# Shaping an antibody interface against protogenin

The target is a fibronectin type-III domain of human protogenin.

Target sequence: APKSPELHLEPLNCTTISVRWQQDVEDTAAIQGYKLYYKEEGQQENGPIFLDTKDLLYTLSGLDPRRKYHVRLLAYNNIDDGYQADQTVSTPGCVSVRDR

Starting antibody Fv, with VH and VL each numbered sequentially: VH: EVQLVESGGGLVQPGGSLRLSCAASGFVFHHYSMNWVRQAPGKGLEWVGEIRSKGNGGTTHYAESVKGRFTISRDDSKNSLYLQMNSLKTEDTAVYYCARAYGVGPTSGGSAYSLDPWGQGTTVTVSS VL: DIVMTQTPLSLSVTPGQPASISCKSSQSFSEKYASFYLNWVLQKPGQSPQRLIYETSKRASGVPDRFSGSGSGTDFTLKISRVEAEDVGVYYCMQGLGPVTFGQGTKLEIK

The predicted pose of the binder on its target:
């Protein structure tokens, strides 16, 4: 089974989380894609979102502000699902800012 | 518990209009794409259309048999899904189910990884 | 649109015996795409449809392990290892690659 991806989350704004990852180089020739799942803390998980072997970034949109989100990501091959990575991050509050 | 409850079914004449509602509870409604599926009396299941979550573009897609006559909308603040049916025909007679979709398929329209749960349905009869 | 063809359309089974339902898609997709979006749905008498199998072979929560799904490419199968009285109903295969389409349904009855 493929190894777990190295997963990094960053909120881009109050409703959006950037999901970035790296897969072990030894695994990349054998995998067929990635499955991404997400949930708000205490809620049902949504997914999978199917991602291409070339993807290293995905933007989760349409989220709620000031909420804790769990993101789960795994690679898969033609045999089975690999080991998952699981990370959490909170979306910030929405700010009404007029900066220069 | 996750629940979907349809309402608004009834008897209508051909050419008429009817609006169905689907009330959702027990999950974060606006995270999910939603679907309508119908079943004519004694027949199998027929997909009617979808509306995607805002995070997946908020777009609508329809079966060819209803395109131009039916409109799907949602109100995320009320956890509600709607089906506006215009120019109704006798072949639109069916039980209408709403269903929650998981995931986003690789195509741009009408995709669903799976549908779960389903509501109990509401009956629409189009008859002279 | 992808046409899903089920066989048989009707099945009468003695309790305790196995049952098998076939589903074929009209379009040859790559094996990995078709199998990801292949579902089985059960509608028991007088009830709304319920998810039975997703991703070709994964059982929905609460579905007994006597139900199993398999298949690839255009050919998919639902098997019940030992049919019980509560298994009566209509079984639909569903492809979700898009636009969503269902098979004609297979009515399972107890002999």
């Amino acid at each position: 089974a493929p190894k777990s991806p190295e997963l990094h989350l960053e909120p881009l704004n109050c409703t959006t989380i950037s999901v970035r990852w790296q897969q072990d180089v030894e695994d990349t020739a054998a995998i067929q894609g990635y499955k991404l799942y997400y949930k708000e803390e205490g809620q049902q998980e949504n997914g999978p979102i199917f991602l291409d072997t070339k993807d290293l970034l995905y933007t989760l949109s349409g989220l709620d502000p000031r909420r804790k989100y769990h993101v789960r990501l795994l690679a898969y091959n033609n045999i089975d699902d690999g080991y998952q990575a699981d990370q959490t991050v909170s979306t910030p509050g929405c700010v009404s800012v007029r900066d220069r | 518990e996750v629940q979907l409850v349809e309402s608004g079914g009834g008897l209508v004449q051909p050419g008429g209009s009817l609006r169905l509602s689907c009330a959702a509870s027990g999950f974060v409604f606006h995270h999910y794409s939603m679907n309508w599926v119908r079943q004519a009396p004694g027949k199998g299941l027929e997909w009617v259309g979808e509306i995607r979550s805002k995070g997946n573009g908020g777009t609508t897609h329809y079966a060819e048999s209803v395109k131009g006559r039916f409109t799907i909308s949602r109100d995320d603040s009320k956890n509600s899904l709607y089906l506006q049916m215009n120019s109704l025909k006798t072949e639109d007679t069916a039980v209408y189910y709403c269903a929650r979709a998981y995931g986003v398929g690789p195509t741009s329209g009408g995709s669903a990884y799976s549908l779960d749960p389903w509501g109990q349905g509401t009956t629409v009869t189009v008859s002279s | 649109d992808i046409v899903m063809t089920q066989t048989p359309l009707s099945l009468s089974v003695t309790p305790g015996q196995p049952a098998s339902i076939s589903c074929k898609s009209s379009q040859s997709f790559s094996e990995k795409y078709a199998s990801f979006y292949l579902n089985w749905v059960l509608q028991k008498p007088g009830q709304s449809p319920q998810r039975l199998i997703y991703e070709t072979s994964k059982r929905a929560s609460g579905v007994p392990d006597r139900f199993s799904g398999s298949g690839s490419g255009t050919d998919f199968t639902l098997k019940i290892s030992r049919v019980e009285a509560e298994d009566v109903g209509v079984y639909y295969c569903m492809q979700g690659l898009g636009p969503v389409t269902f098979g004609q349904g297979t009515k399972l009855e107890i002999k």

All structures and changes in binding described here are computational predictions, not experimental observations.

## Aromatic contacts at target N46 and F50

The first trial is VH Y32L, in CDR-H1. The tyrosine rests against target N46 and forms a hydrogen bond with the backbone of target Q44. In the model, the swap seems to diminish affinity, so the starting design remains the running best. The leucine variant cannot be placed reliably, which leaves its contacts unknown. One possibility is that a branched side chain substitutes poorly for a flat ring against this target loop.

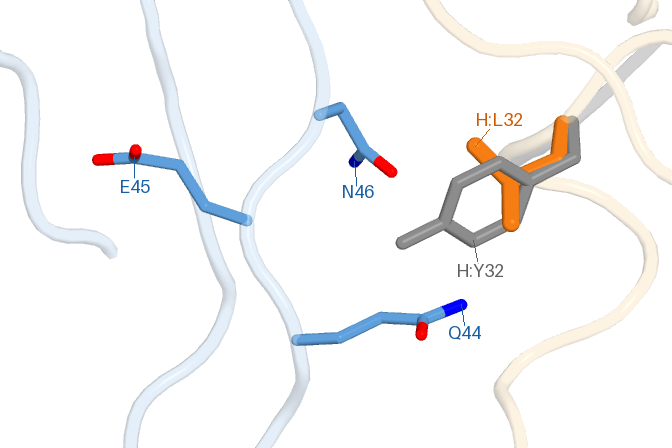
VH Y32L, with the old side chain in gray, the new one in orange, and target Q44, E45 and N46 in blue. Each close-up shows one of several predicted models, with close polar atoms joined by dashes; the text follows the consensus of the predictions, so the two can differ.

VH Y113I changes a CDR-H3 tyrosine that lies against target P48 and F50. If it is introduced, the predicted verdict for binding is impairment, and the tyrosine stays. No dependable structure emerges to explain the loss. Aromatic rings generally stack well on both proline and phenylalanine, and isoleucine may be unable to cover the same surface.

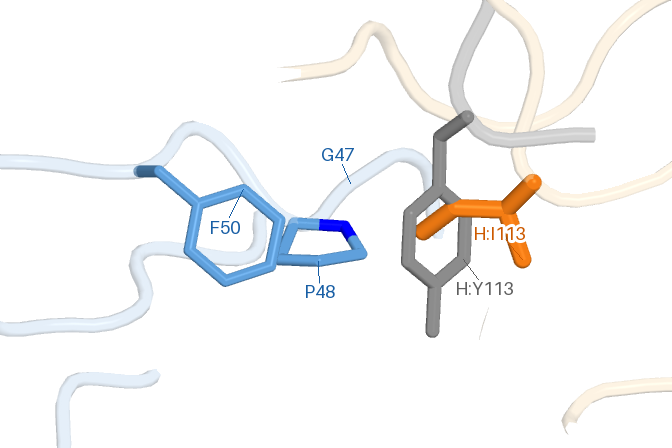
VH Y113I beside target G47, P48 and F50.

VL Y37F removes the hydroxyl from a CDR-L1 ring that touches target F50. With this swap, the modelled complex seems more tightly bound, and it becomes the running best. The phenylalanine still meets target F50. Elsewhere, VH H31 gains packing against target Y38 and VL F36 against target K35, while VH H30 loses its packing against target D64. The hydroxyl had no hydrogen-bond partner on the target, so a purely nonpolar ring may settle more comfortably here.

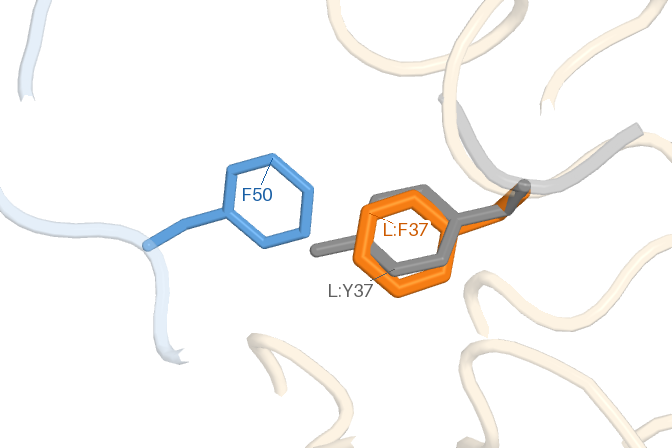
VL Y37F next to target F50.

## VH along the target loop from Q43 to P48

VH V28Y puts a large ring in place of a CDR-H1 valine that contacts target Q43. The mutation is predicted to compromise affinity severely and is dropped. The model gives no trustworthy arrangement for this variant, so the cause is uncertain, but a site that accommodates valine may lack room for tyrosine.

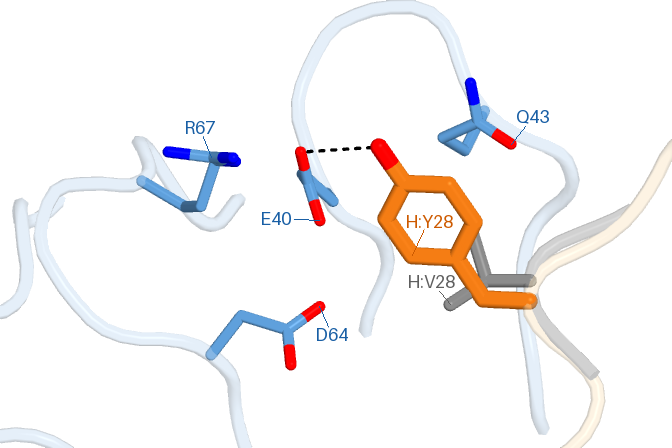
VH V28Y among target E40, Q43, D64 and R67.

VH G103L adds a side chain to a CDR-H3 glycine that only grazes target N46, G47 and P48. Relative to the running best, this variant is expected to bind far worse, so the glycine is kept. Where the leucine would sit is unresolved. Glycine permits close approach and unusual backbone angles, and either could matter here even though its direct contact is light.

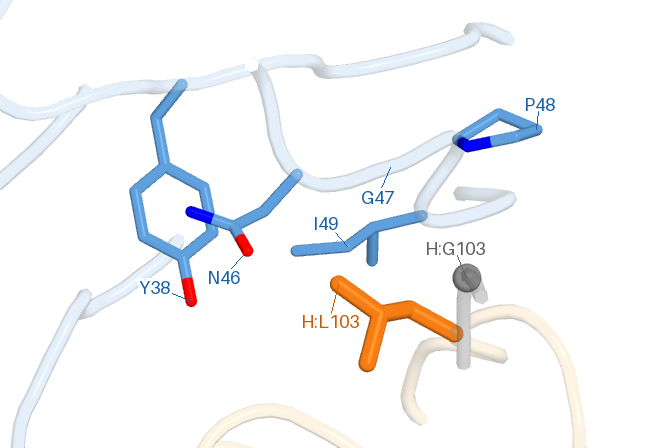
VH G103L with target Y38 and the stretch from N46 to I49.

VH Y32F takes the hydroxyl off the CDR-H1 tyrosine, which in the running best leans on target N46. The swap seems to enhance predicted affinity greatly and is carried forward alongside VL Y37F. The new ring spreads across target Q44, E45 and N46. VH V2 and VH F27 also close in on target Q44, and VH H30 gains a hydrogen bond to the backbone of target G62. Taken with the leucine result, this suggests that the ring is the useful part, and that without the hydroxyl CDR-H1 can sit more snugly.

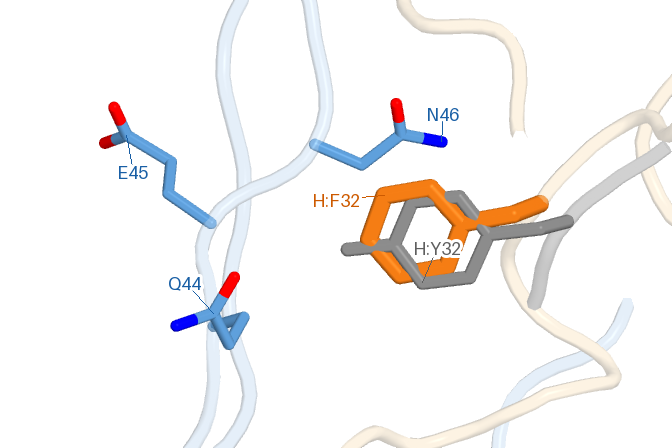
VH Y32F against target Q44, E45 and N46.

## CDR-L1, CDR-L2 and the VH loops

The next trial is VH H30N + VL E31L. The histidine forms hydrogen bonds with target D64 and the backbone of target G62, while the CDR-L1 glutamate just brushes target Q32. When both swaps are introduced, the computed verdict is a large impairment, and neither is kept. The asparagine makes only faint contact with the histidine's former partners, and the leucine finds no lasting contact with the target. The lost hydrogen bonds are a plausible cause, since asparagine has a shorter reach, but this trial cannot separate the two swaps.

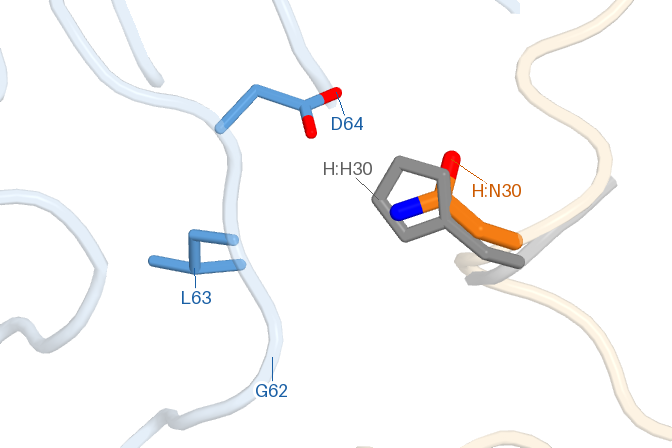
VH H30N near target G62, L63 and D64.

VL F36N puts a small amide in place of a CDR-L1 ring that contacts target K35, F50 and Y76. With it, the modelled complex seems about as tightly bound, and the running best is unchanged. The asparagine keeps the contact with target F50, gives up target Y76 and forms a hydrogen bond with target K35. The new polar interaction probably makes up for the lost packing.

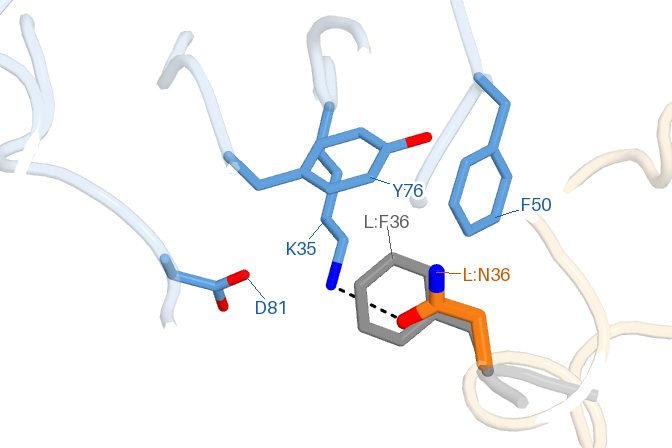
VL F36N with target K35, F50, Y76 and D81.

VH N56F + VL S35K changes two lightly engaged positions. The CDR-H2 asparagine scarcely reaches target Y58, and the CDR-L1 serine has no consistent partner on the target. The pair is predicted to boost affinity, and both swaps join the running best.

VH F56 now lies against target I49, and VL K35 donates a hydrogen bond to the backbone of target N78. Nearby, the backbone of VH G55 bonds to target S61, while VL K32 rests on target Q32 and bonds to its backbone. A ring suits the nonpolar isoleucine, and lysine can reach farther than serine, so either swap or both could account for the gain.

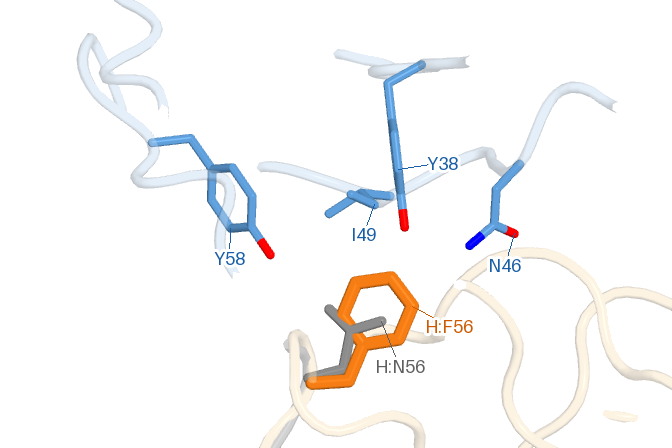
VH N56F among target Y38, N46, I49 and Y58.

VH V104F + VL E55R alters CDR-H3 and CDR-L2. The valine touches target I49 and makes a backbone-to-backbone hydrogen bond with target P48. The glutamate forms a salt bridge with target K35 but also sits near the negative charge of target D81. Relative to the running best, the pair is predicted to bind far worse and is set aside.

VH F104 bonds through its backbone to target P48 and F50 but no longer packs against target I49. VL R55 forms salt bridges with target D80 and D81, at the price of a positive charge near target K35. VL K58 loses both its salt bridge to target D81 and its unfavorable closeness to target K35. VH Y102 gains a hydrogen bond to target Q44, and VH H30 loses the one to target G62. The new bonds apparently fail to repay what is disrupted, though neither swap can be blamed alone.

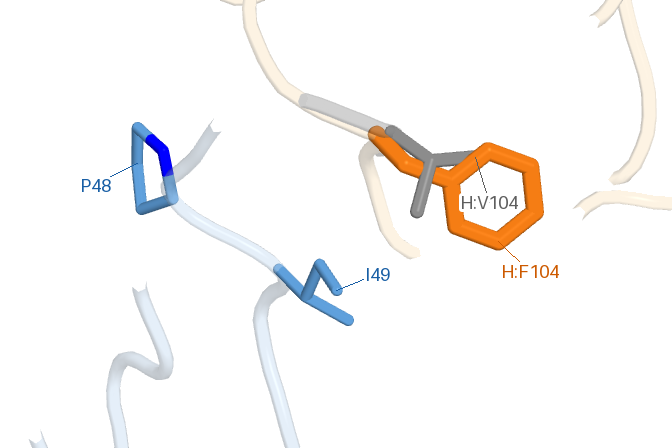
VH V104F beside target P48 and I49.

## CDR-H1, CDR-H2 and the patch around target K35

VH F27Y adds a hydroxyl to a CDR-H1 ring that sits against target Q44. The swap seems to leave computed affinity essentially intact, and the running best keeps its phenylalanine. Tyrosine makes the same contact, so its hydroxyl appears to be neither useful nor in the way. The same chemical difference matters at VH 32 and VL 37, which shows how much depends on the surroundings.

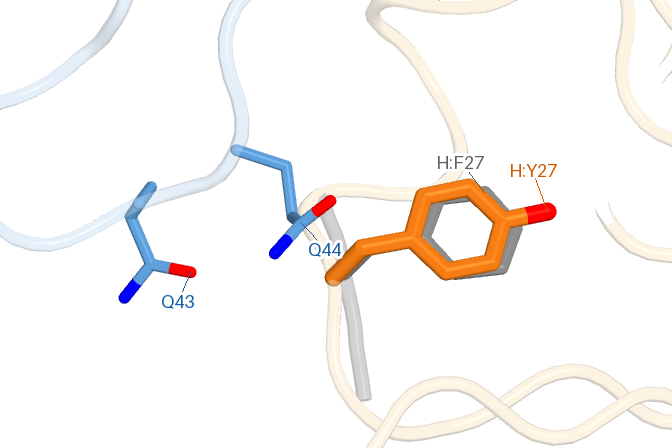
VH F27Y next to target Q43 and Q44.

VH G55Y replaces the CDR-H2 glycine whose backbone forms a hydrogen bond with target S61. If it is introduced, the model's verdict for binding is severe impairment, so the glycine remains. The tyrosine contacts target I49, Y58, L60 and S61 and forms a hydrogen bond with target Y58. However, the backbone bond to target S61 disappears, and so do the bonds from VH H30 to target G62 and from VH R100 to target Q44, along with the packing of VH V104 on target I49. The bulky ring probably wins its local contacts by pushing other parts of VH out of position.

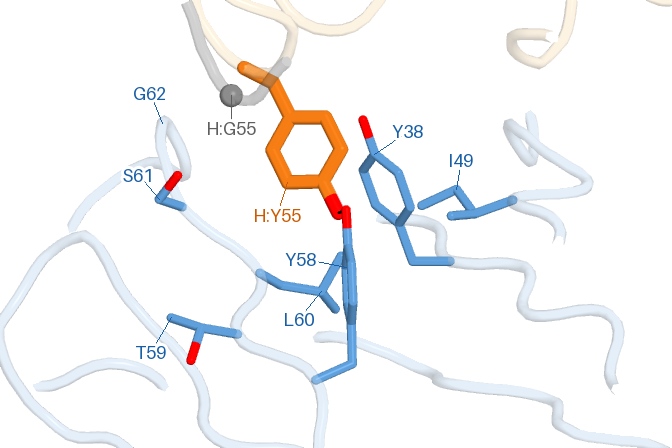
VH G55Y with target Y38, I49 and the stretch from Y58 to G62.

VL F36Q exchanges the ring that meets target K35, F50 and Y76 for an amide one carbon longer than asparagine. With this swap, the predicted complex seems about as tightly bound, and the phenylalanine is retained. Like asparagine, glutamine forms a hydrogen bond with target K35 and stays against target F50. The position appears to accept either broad aromatic packing or an amide that engages the lysine.

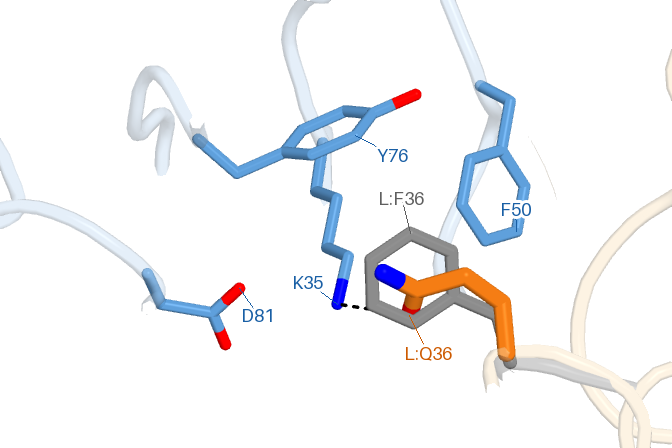
VL F36Q among target K35, F50, Y76 and D81.

VH H31K changes a CDR-H1 histidine that nestles against target Y38 and Y69 and forms a hydrogen bond with the latter. It also makes backbone hydrogen bonds with target Y38 and N46. The mutation sharply compromises predicted affinity and is not kept.

The lysine forms salt bridges with target E40 and D64, contacts target L63 and Y69, and preserves the bonds to target N46 and Y69. It loses its interactions with target Y38, however, and VH F27 comes away from target Q44. A compact ring beside the target's tyrosines may be worth more than salt bridges, which carry the cost of stripping water from charges and fixing a flexible side chain in place.

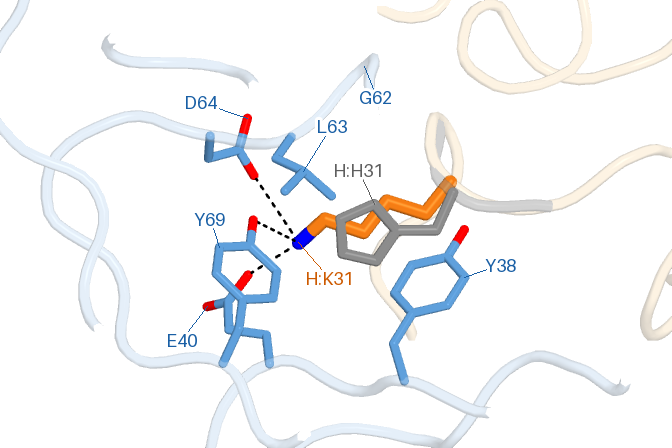
VH H31K with target Y38, E40, L63, D64 and Y69.

## Around target Q44 and F50

VH Y102F removes the hydroxyl from a CDR-H3 tyrosine that skims the target loop from Q44 to G47. Relative to the running best, it is expected to bind about the same and is not adopted. The phenylalanine settles against target Q44, but VH V2 and VH F27 lose their packing there, and VH R100 loses its hydrogen bond. This looks like an even trade between two ways of holding the same glutamine.

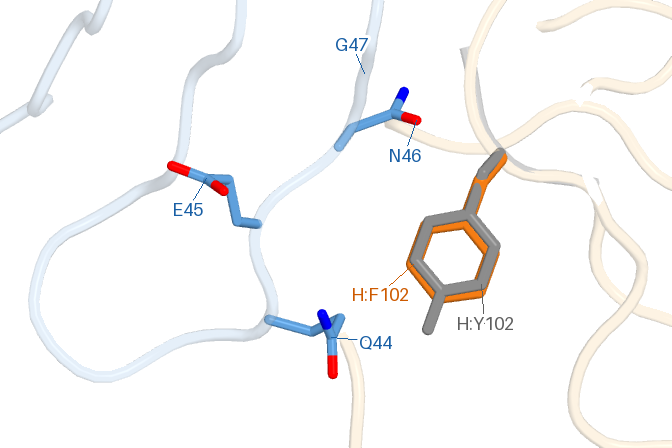
VH Y102F along target Q44, E45, N46 and G47.

VL F36V + VL F37Y changes adjacent CDR-L1 rings. Both touch target F50, and VL F36 also reaches target K35 and Y76. Together the swaps seem to diminish modelled affinity greatly, and both are discarded.

Each new residue still meets target F50, but the valine neither reaches the ring's other partners nor offers an amide's hydrogen bond. Also lost are the bonds from VH R100 to target Q44 and from VL K35 to target N78, and the packing of VL K32 on target Q32. VL F37Y undoes an earlier gain and so probably contributes, while the valine's share is unknown.

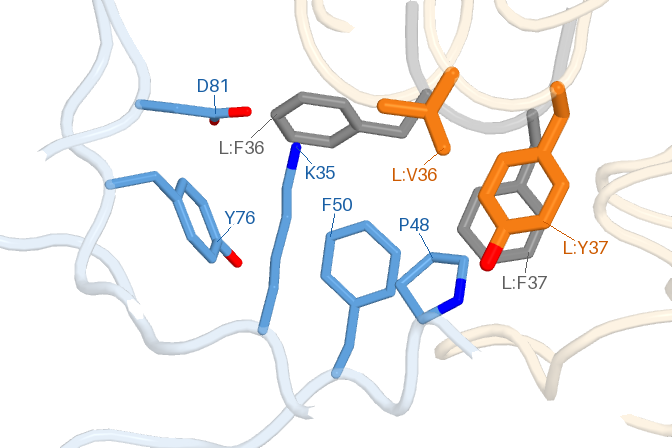
VL F36V + VL F37Y with target K35, P48, F50, Y76 and D81.

VH F32I puts a branched side chain in place of the ring that spans target Q44, E45 and N46. If it is introduced, the predicted verdict is a large loss of binding, and the running best stands. Isoleucine reaches only target N46. VH V2 and VH F27 both let go of target Q44, and VH H31 loses its backbone bond to target Y38. Since leucine also fares poorly here, nonpolar character alone seems insufficient, and the ring's flat shape probably supports the neighboring contacts.

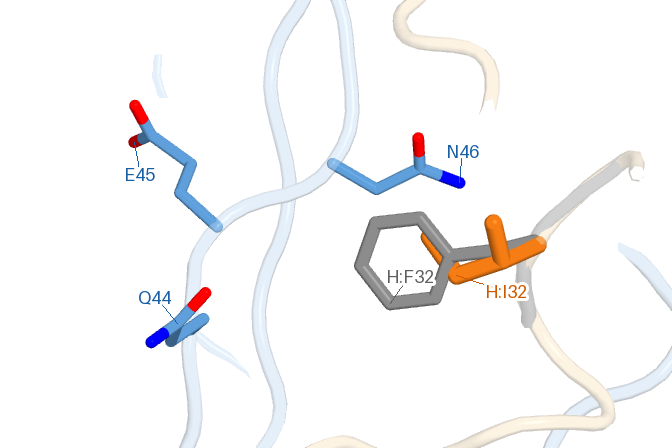
VH F32I beside target Q44, E45 and N46.

## The interface as a whole

The best design overall carries VH Y32F + VH N56F + VL S35K + VL Y37F. It is predicted to bind far better than the starting design, and its interface is modelled with confidence.

Final sequence: VH: EVQLVESGGGLVQPGGSLRLSCAASGFVFHHFSMNWVRQAPGKGLEWVGEIRSKGFGGTTHYAESVKGRFTISRDDSKNSLYLQMNSLKTEDTAVYYCARAYGVGPTSGGSAYSLDPWGQGTTVTVSS VL: DIVMTQTPLSLSVTPGQPASISCKSSQSFSEKYAKFFLNWVLQKPGQSPQRLIYETSKRASGVPDRFSGSGSGTDFTLKISRVEAEDVGVYYCMQGLGPVTFGQGTKLEIK

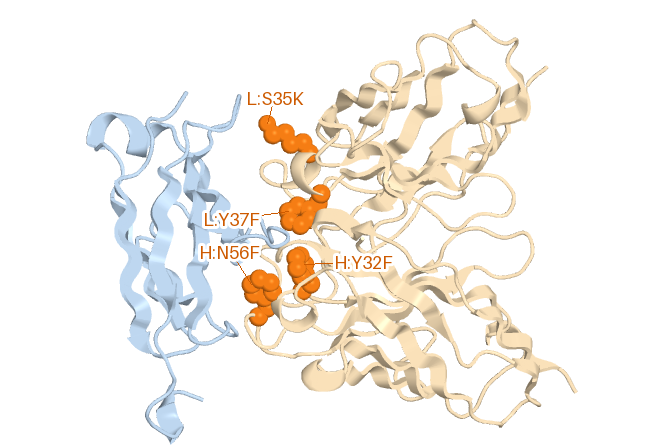
The whole final complex, with the target in pale blue, the binder in pale orange and the side chains that differ from the start as orange spheres.

Along the target loop from Q43 to P48, the predictions favor a closely fitted CDR-H1. VH 32 does best as phenylalanine, ahead of tyrosine and the branched residues tried. VH 31 favors histidine over lysine beside target Y38 and Y69, and VH 28 favors valine over tyrosine. VH H30 seems worth keeping for its bonds to target G62 and D64, although its replacement is tested only in a pair. VH 27 and VH 102 accept either phenylalanine or tyrosine.

Around target F50, the predictions favor tyrosine at VH 113 and phenylalanine at VL 37, while VL 36 can be phenylalanine or an amide that bonds to target K35. Phenylalanine at VH 56, against target I49, and lysine at VL 35, reaching target N78, are favored as a pair. Keeping VH V104 on target I49 together with the salt bridge from VL E55 to target K35 is also preferred.

The predictions argue against bulky replacements for the glycines at VH 55 and VH 103, and against branched side chains in place of the rings at VH 32 and VH 113. They also disfavor swaps that gain salt bridges or local packing while loosening contacts across the rest of the interface.